A nanobody against a Pseudomonadaceae phage tail assembly chaperone

The starting design is a 126-residue nanobody (VHH) that rests mainly through CDR2 and CDR3 on a largely helical face of its target, a phage tail assembly chaperone protein (E, or 41 or 14) from Pseudomonadaceae, or possibly one domain of it. All structures and binding effects here are computed, not measured, and may be mistaken.

Target sequence: MLQDELTITLSKPITIGAGDAALVYEKLELREPTAGELEKASRADTSVGVAINLIQMIAKIPRAAAEKIGQRDLARANEFFGAFTSGQSAAEAGQS

Starting design: QVQLVESGGGLVQAGGSLRLSCAVSGRSFSLLNVGWFRQAPGKEREFVAGIRGFTGKTYVADSAKGRFTISRDNAKNSVYLQMDSLKPEDTALYYCAAVNLFYDLGDEEGIELFYWGQGTQVTVSS

The predicted pose of the binder on its target:
Amino acid sequence: MLQDELTITLSKPITIGAGDAALVYEKLELREPTAGELEKASRADTSVGVAINLIQMIAKIPRAAAEKIGQRDLARANEFFGAFTSGQSAAEAGQS
Amino acid sequence: QVQLVESGGGLVQAGGSLRLSCAVSGRSFSLLNVGWFRQAPGKEREFVAGIRGFTGKTYVADSAKGRFTISRDNAKNSVYLQMDSLKPEDTALYYCAAVNLFYDLGDEEGIELFYWGQGTQVTVSS
Repeated sequence: MLQDELTITLSKPITIGAGDAALVYEKLELREPTAGELEKASRADTSVGVAINLIQMIAKIPRAAAEKIGQRDLARANEFFGAFTSGQSAAEAGQS
Repeated sequence: QVQLVESGGGLVQAGGSLRLSCAVSGRSFSLLNVGWFRQAPGKEREFVAGIRGFTGKTYVADSAKGRFTISRDNAKNSVYLQMDSLKPEDTALYYCAAVNLFYDLGDEEGIELFYWGQGTQVTVSS
């Protein structure tokens, strides 16, 4: 079974809107980005902007919701996405 | 695997100029934020300037604004720091650093994921 997906239960649910029309987001469902998704997301001027773009596209939530993600949850998303993009490896063992 | 090799350091009189180069080897140059840190003796390492991989947007620390310019050459996988109007307080060991697009070089988050060069010494005499 593949480990290329991550579900983040948000530390603090995100509410968009008010009253009976409010939408509440409790989880981010993430997967490995496609090359096209990464390219589009990477046009942001900041690292936070790259992450917000990618979460919006992949978790399929409104940007207003993605912009309310707390720092702790965003850090988890960055760690997950970063594993696919630069060849960085925290667990490189015995390698040449 | 990303490797960073700095060059261009040296001794220069105050008011002079130096150009530092950082050659980035390996794949994914366009997917890296690359930049410069410096550390003077007895001081904490500080961010100097950075350039984002895809957009090429540059960021320069307040202490270096107006005097230092960061640029890159994608064909040579290299990043440059042009340092003008140098002051004695610019004396430091200058390090090239890189990190993936999800982290900023001027931020402590993700610092354990940074790639670092060996450093090149810049000494500015009064």

Numbering runs sequentially along each chain and follows no antibody scheme. In CDR3, the binder's F102 lies against the target's helical residues V50, A51, L54, N78, F81 and G82. Its neighbours L101, Y103 and D104 hydrogen-bond to the target's S47, while L113 and Y115 reach the target's Q88. CDR2 covers the target from S42 to S47, and L31 of CDR1 leans on the target's L38.

Each design makes replacements in the binder and is compared with the reference, the best design so far, which at first is the starting one.

1. N100D makes predicted binding much weaker. In the reference, N100 of CDR3 only grazes the target's G82, T85 and S86, yet with aspartate the nanobody has no reliable placement. Aspartate keeps the size of asparagine but adds a negative charge and loses a hydrogen-bond donor. The charge may be poorly accommodated here, or the amide may help shape the loop.

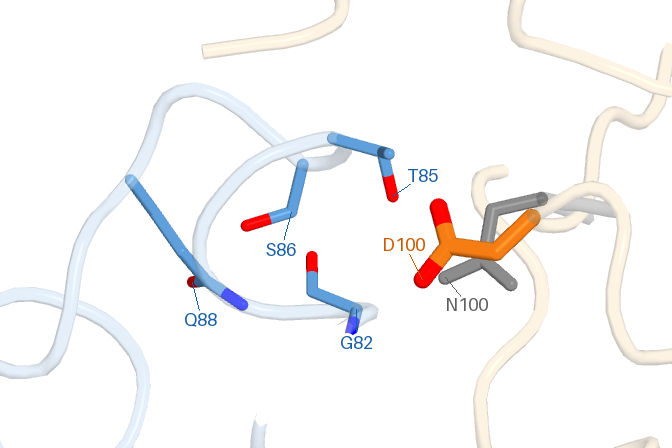
Close-up of N100D near the target's G82, T85, S86 and Q88, with the old side chain gray, the new one orange and target residues blue. Dashes in these pictures mark polar contacts in a single prediction; the discussion ignores those that don't recur across predictions.

2. T55S+N100D is predicted to bind far worse. T55 of CDR2 rests against the target's R43, and serine keeps its hydroxyl while dropping a methyl group. No dependable complex emerges. Since N100D alone does the same, this design says little about serine except that it does not rescue the aspartate.

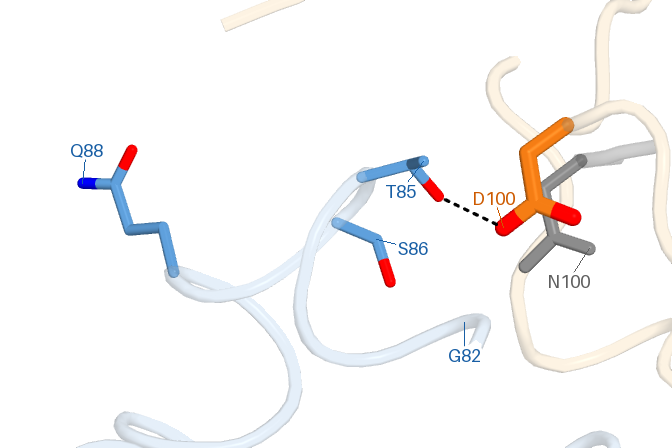
N100D beside the target's G82, T85, S86 and Q88.

3. With L113P, predicted affinity falls steeply. The backbone of L113, late in CDR3, hydrogen-bonds to the target's Q88, and the variant has no convincing binding position. Proline lacks a backbone NH and restricts the chain's angles, so it may disturb that bond or the path of the loop.

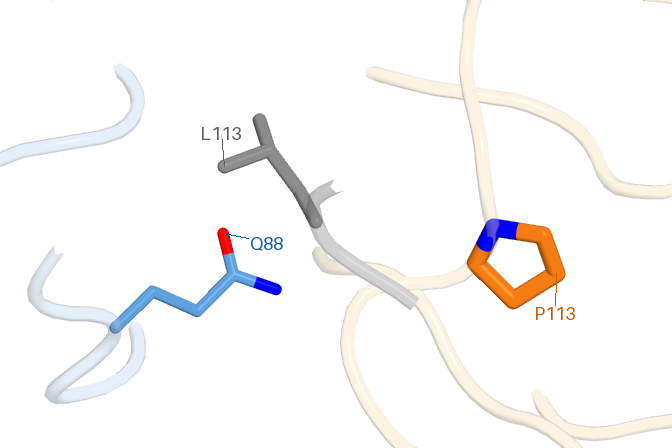
L113P and the target's Q88, with the variant laid onto the reference's pose.

4. Predicted binding is far weaker for F102L+Y103F, and its placement is uncertain. Leucine remains hydrophobic but offers less surface than the F102 ring to the patch around the target's V50, L54 and F81. Y103 bonds to the target's S47 through its backbone, which phenylalanine could also do. That makes the lost ring at 102 the likelier cause, though the missing hydroxyl at 103 could contribute.

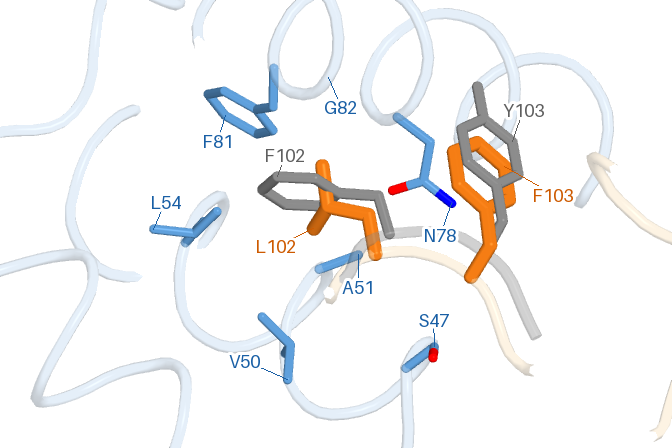
F102L+Y103F among the target's S47, V50, A51, L54, N78, F81 and G82.

5. F102Y+Y103K also lowers predicted affinity sharply. Tyrosine keeps the ring at 102 but brings a hydroxyl to a mostly nonpolar patch, where it may lack room or a partner. Lysine puts a flexible, charged chain on the residue whose backbone meets the target's S47. The model gives no trustworthy arrangement, and either replacement could be responsible.

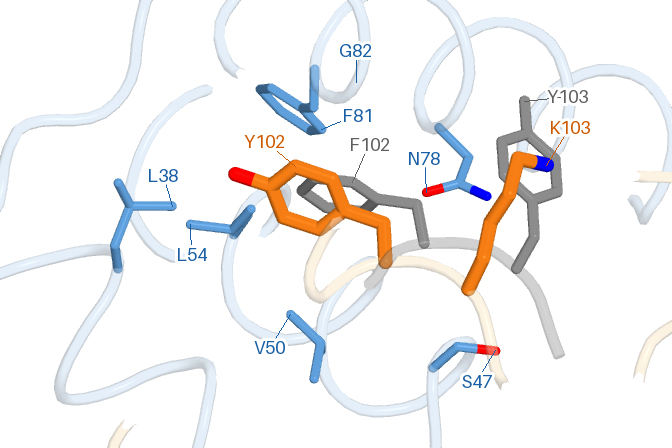
F102Y+Y103K with the target's L38, S47, V50, L54, N78, F81 and G82.

6. The CDR1 pair L31I+N33V is predicted to bind worse. L31 sits against the target's L38, whereas I31 only brushes T85, and V33 gives up the faint contact N33 has with the target's S47. Elsewhere, the binder's R52 and L101 lose their hydrogen bonds to S47, and F102 loses contact with the target's A51. Both new side chains branch close to the backbone, which may shift CDR1 and unsettle the loops beside it.

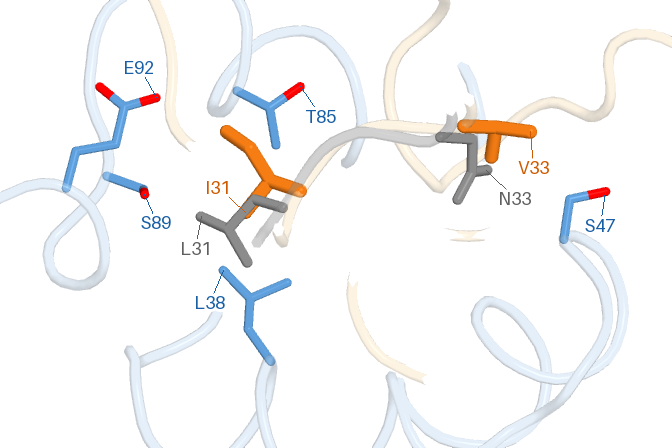
L31I+N33V with the target's L38, S47, T85, S89 and E92.

7. Predicted affinity drops a long way with L101V+F102E. Valine could in principle keep the backbone bond from L101 to the target's S47, but glutamate puts a charge where the F102 ring meets V50, L54 and F81. Burying a carboxylate there would be costly, a plausible but untested reason why no firm binding mode appears.

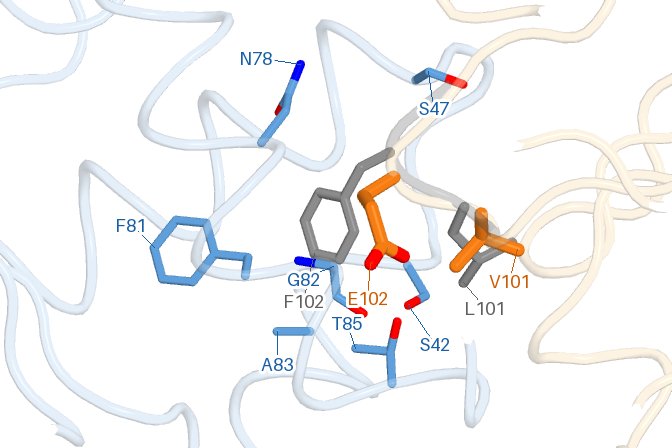
L101V+F102E laid onto the reference's pose, near the target's S42, S47, N78, F81, G82 and T85.

8. For R52K+Y59K, predicted binding is much weaker. In CDR2, R52 lies along the target's D45 and T46 and bonds to S47, while Y59 bonds to the backbone of D45. Lysines might seem suited to an aspartate, but they reproduce neither arginine's flat guanidinium group nor tyrosine's rigidly held hydroxyl. The variant cannot be placed with confidence, suggesting that positive charge alone is not enough here.

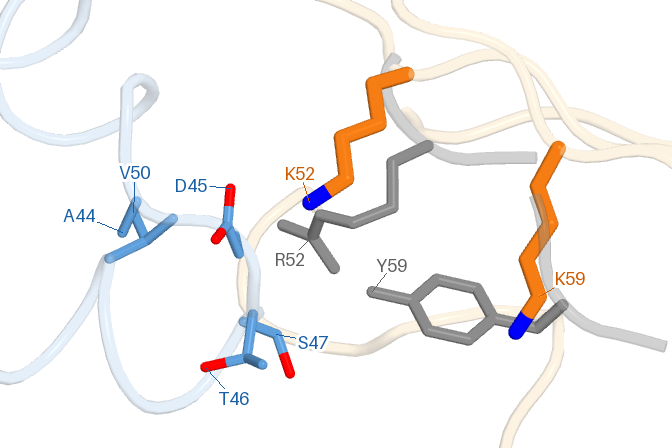
R52K+Y59K next to the target's A44, D45, T46, S47 and V50.

9. N33D+Y103E is predicted to bind far worse, with no settled position on the target. Both original residues meet the target's S47, N33 lightly and Y103 through its backbone. Placing new negative charges near the binder's own D104 may strain this polar cluster, and the loss of the tyrosine ring may matter too.

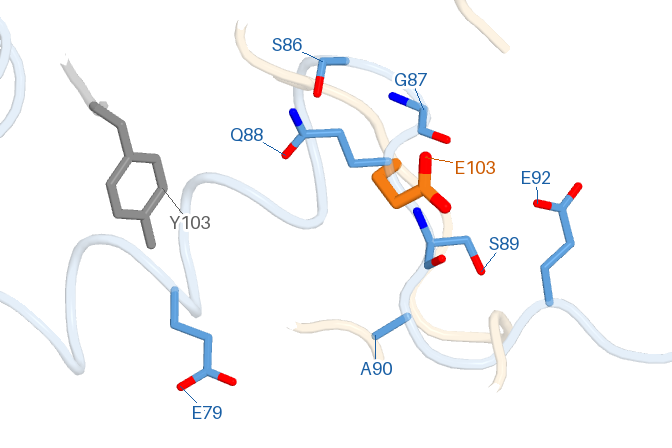
Y103E laid onto the reference's pose, with the target's E79, S86 to A90, and E92.

10. S28Q+R52N brings a large fall in predicted affinity and leaves the complex poorly defined. S28 of CDR1 has no lasting contact with the target, so suspicion falls on position 52. Asparagine is short and neutral and probably cannot follow arginine's path along the target's D45 and T46, although an indirect effect of Q28 remains possible.

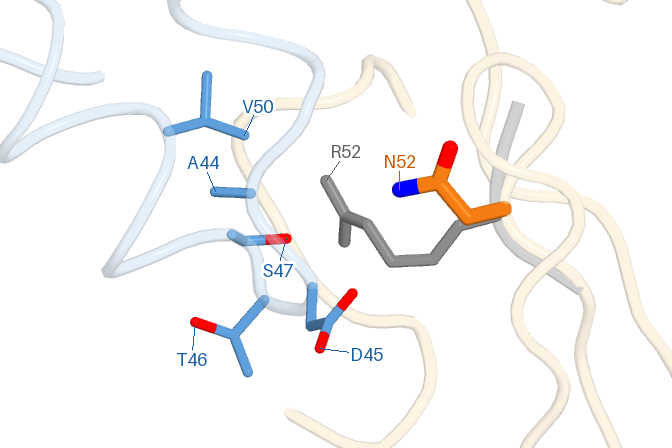
R52N laid onto the reference's pose, beside the target's A44 to S47 and V50.

11. With T55S+L101P, predicted binding is stronger. S55 stays against the target's R43, as threonine does. P101 gives up the backbone bond to the target's S47 and instead lightly touches S42, S47, V50 and T85. The binder's R52 and Y103 also lose their bonds to S47, so the contacts do not readily explain the gain. Proline may hold CDR3 in a shape that presents F102 well, but neither replacement is tested alone. Both are carried forward in the new reference.

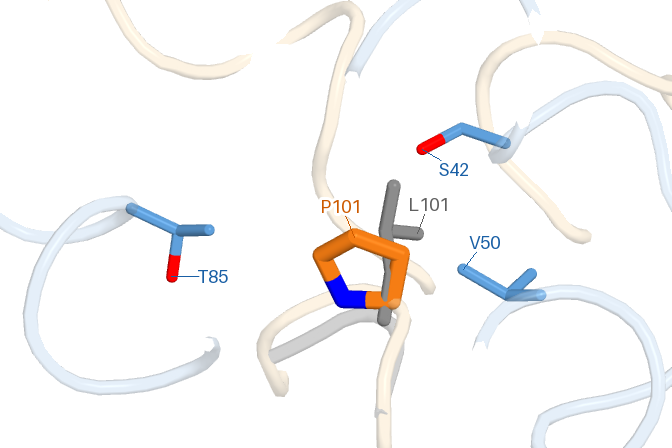
L101P near the target's S42, V50 and T85.

12. Against this reference, N100D+D104Y is predicted to bind much worse and finds no secure placement. D104 sits against the target's S47 and hydrogen-bonds to both its backbone and its side chain, which a bulky tyrosine is unlikely to imitate. However, N100D is already damaging by itself in design 1, so the cost of D104Y is unknown.

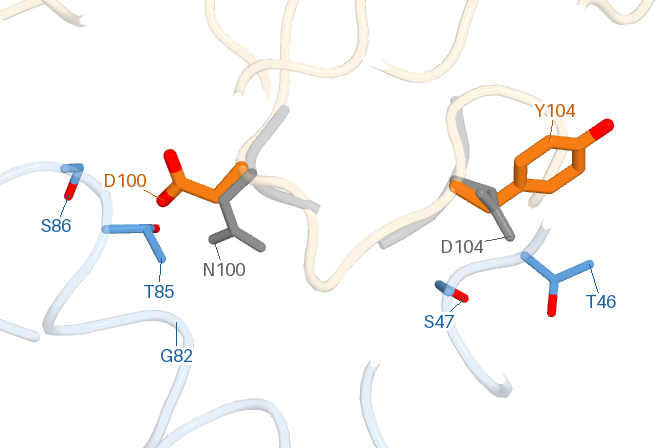
N100D+D104Y laid onto the reference's pose, with the target's T46, S47, G82, T85 and S86.

13. Predicted affinity falls heavily with N100Q+E112N. N100 skims the target's G82 and T85, and E112 of CDR3 has no persistent target contact. Glutamine keeps the neutral amide but extends it by one carbon, and the binding position again becomes uncertain. If position 100 is responsible, its length matters as well as its chemistry.

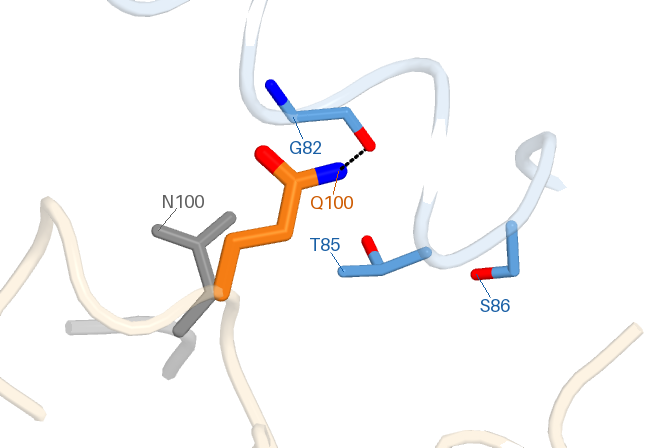
N100Q beside the target's G82, T85 and S86.

14. G53I+N100G has far weaker predicted binding and no clear fit to the target. G53 makes no regular contact, but isoleucine adds bulk right beside R52 in CDR2. Glycine at 100 removes the side chain near the target's G82 and T85 and loosens the backbone. Either could distort a binding loop.

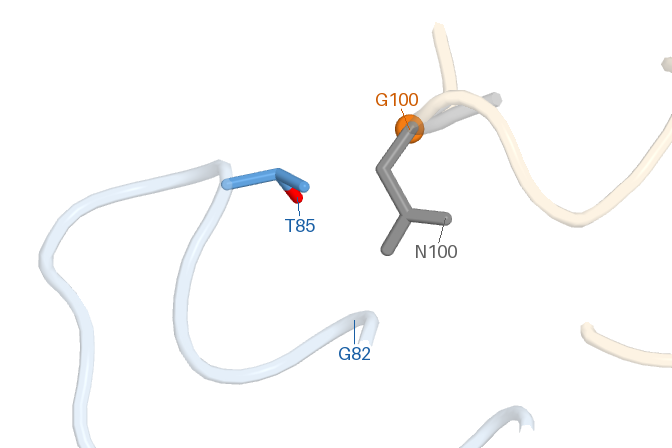
N100G with the target's G82 and T85.

15. N100D, now alone on the reference carrying S55 and P101, is again predicted to bind far worse. The light contacts with the target's G82 and T85 give way to an unreliable complex, and seem too slight to explain the loss. Since designs with aspartate, glutamine and glycine all fare badly, asparagine's exact shape and hydrogen bonding may support CDR3, though only aspartate is tested alone.

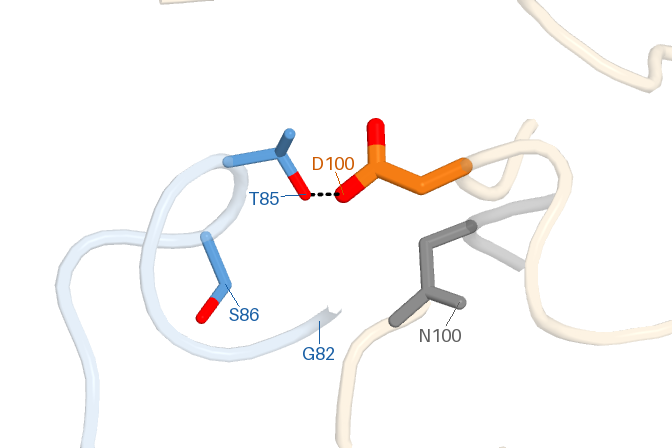
N100D close to the target's G82, T85 and S86.

16. Predicted affinity rises with F54G. In the reference, the F54 ring of CDR2 lies against the target's E39, S42 and R43, whereas glycine only just reaches S42 and R43. Contact is lost, so the benefit is probably indirect. The ring may be a poor match for this polar, charged surface, or glycine may let CDR2 turn more comfortably. This design becomes the reference.

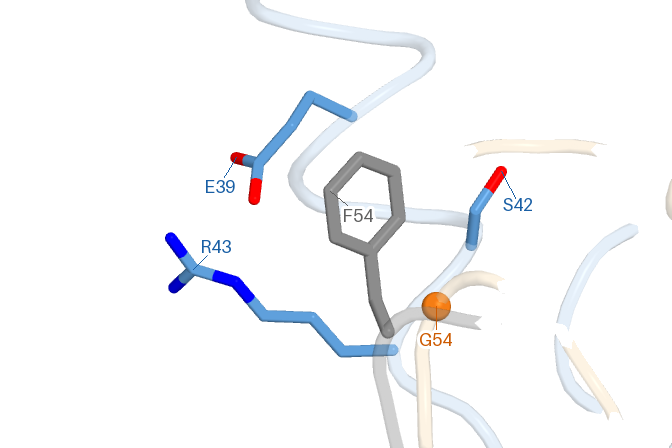
F54G beside the target's E39, S42 and R43.

The best design overall carries F54G+T55S+L101P and is predicted to bind far better than the start, with a confidently modelled interface.

Final design: QVQLVESGGGLVQAGGSLRLSCAVSGRSFSLLNVGWFRQAPGKEREFVAGIRGGSGKTYVADSAKGRFTISRDNAKNSVYLQMDSLKPEDTALYYCAAVNPFYDLGDEEGIELFYWGQGTQVTVSS

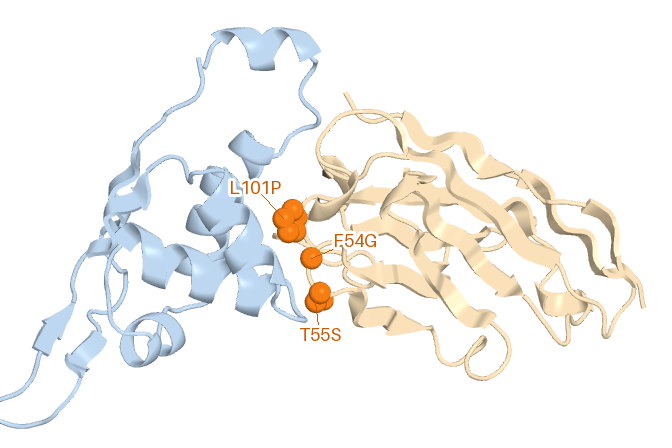
The whole final complex, with the target pale blue, the binder pale orange and the side chains that differ from the start as orange spheres.

In this complex, the binder's S55 hydrogen-bonds to the backbone of the target's A44, F102 also reaches the target's L38, and Y103 rests on N78. At the edge, the binder's Q1 makes a backbone bond with the target's G87, and R27 lies against Q88.

The predictions favor a binder with phenylalanine at 102 to cover the target's patch around V50, L54 and F81, and leucine at 31 against L38. For the polar stretch from D45 to S47, they favor keeping the binder's R52 and K57 alongside D45, Y59 bonded to its backbone and D104 bonded to S47. They also favor glycine at 54, serine at 55 together with proline at 101, and asparagine left at 100. The clearest replacements to avoid are aspartate at 100 and proline at 113. Smaller or more polar residues at 102, and replacements of R52 or Y103, also look unfavorable, though that evidence comes only from paired changes.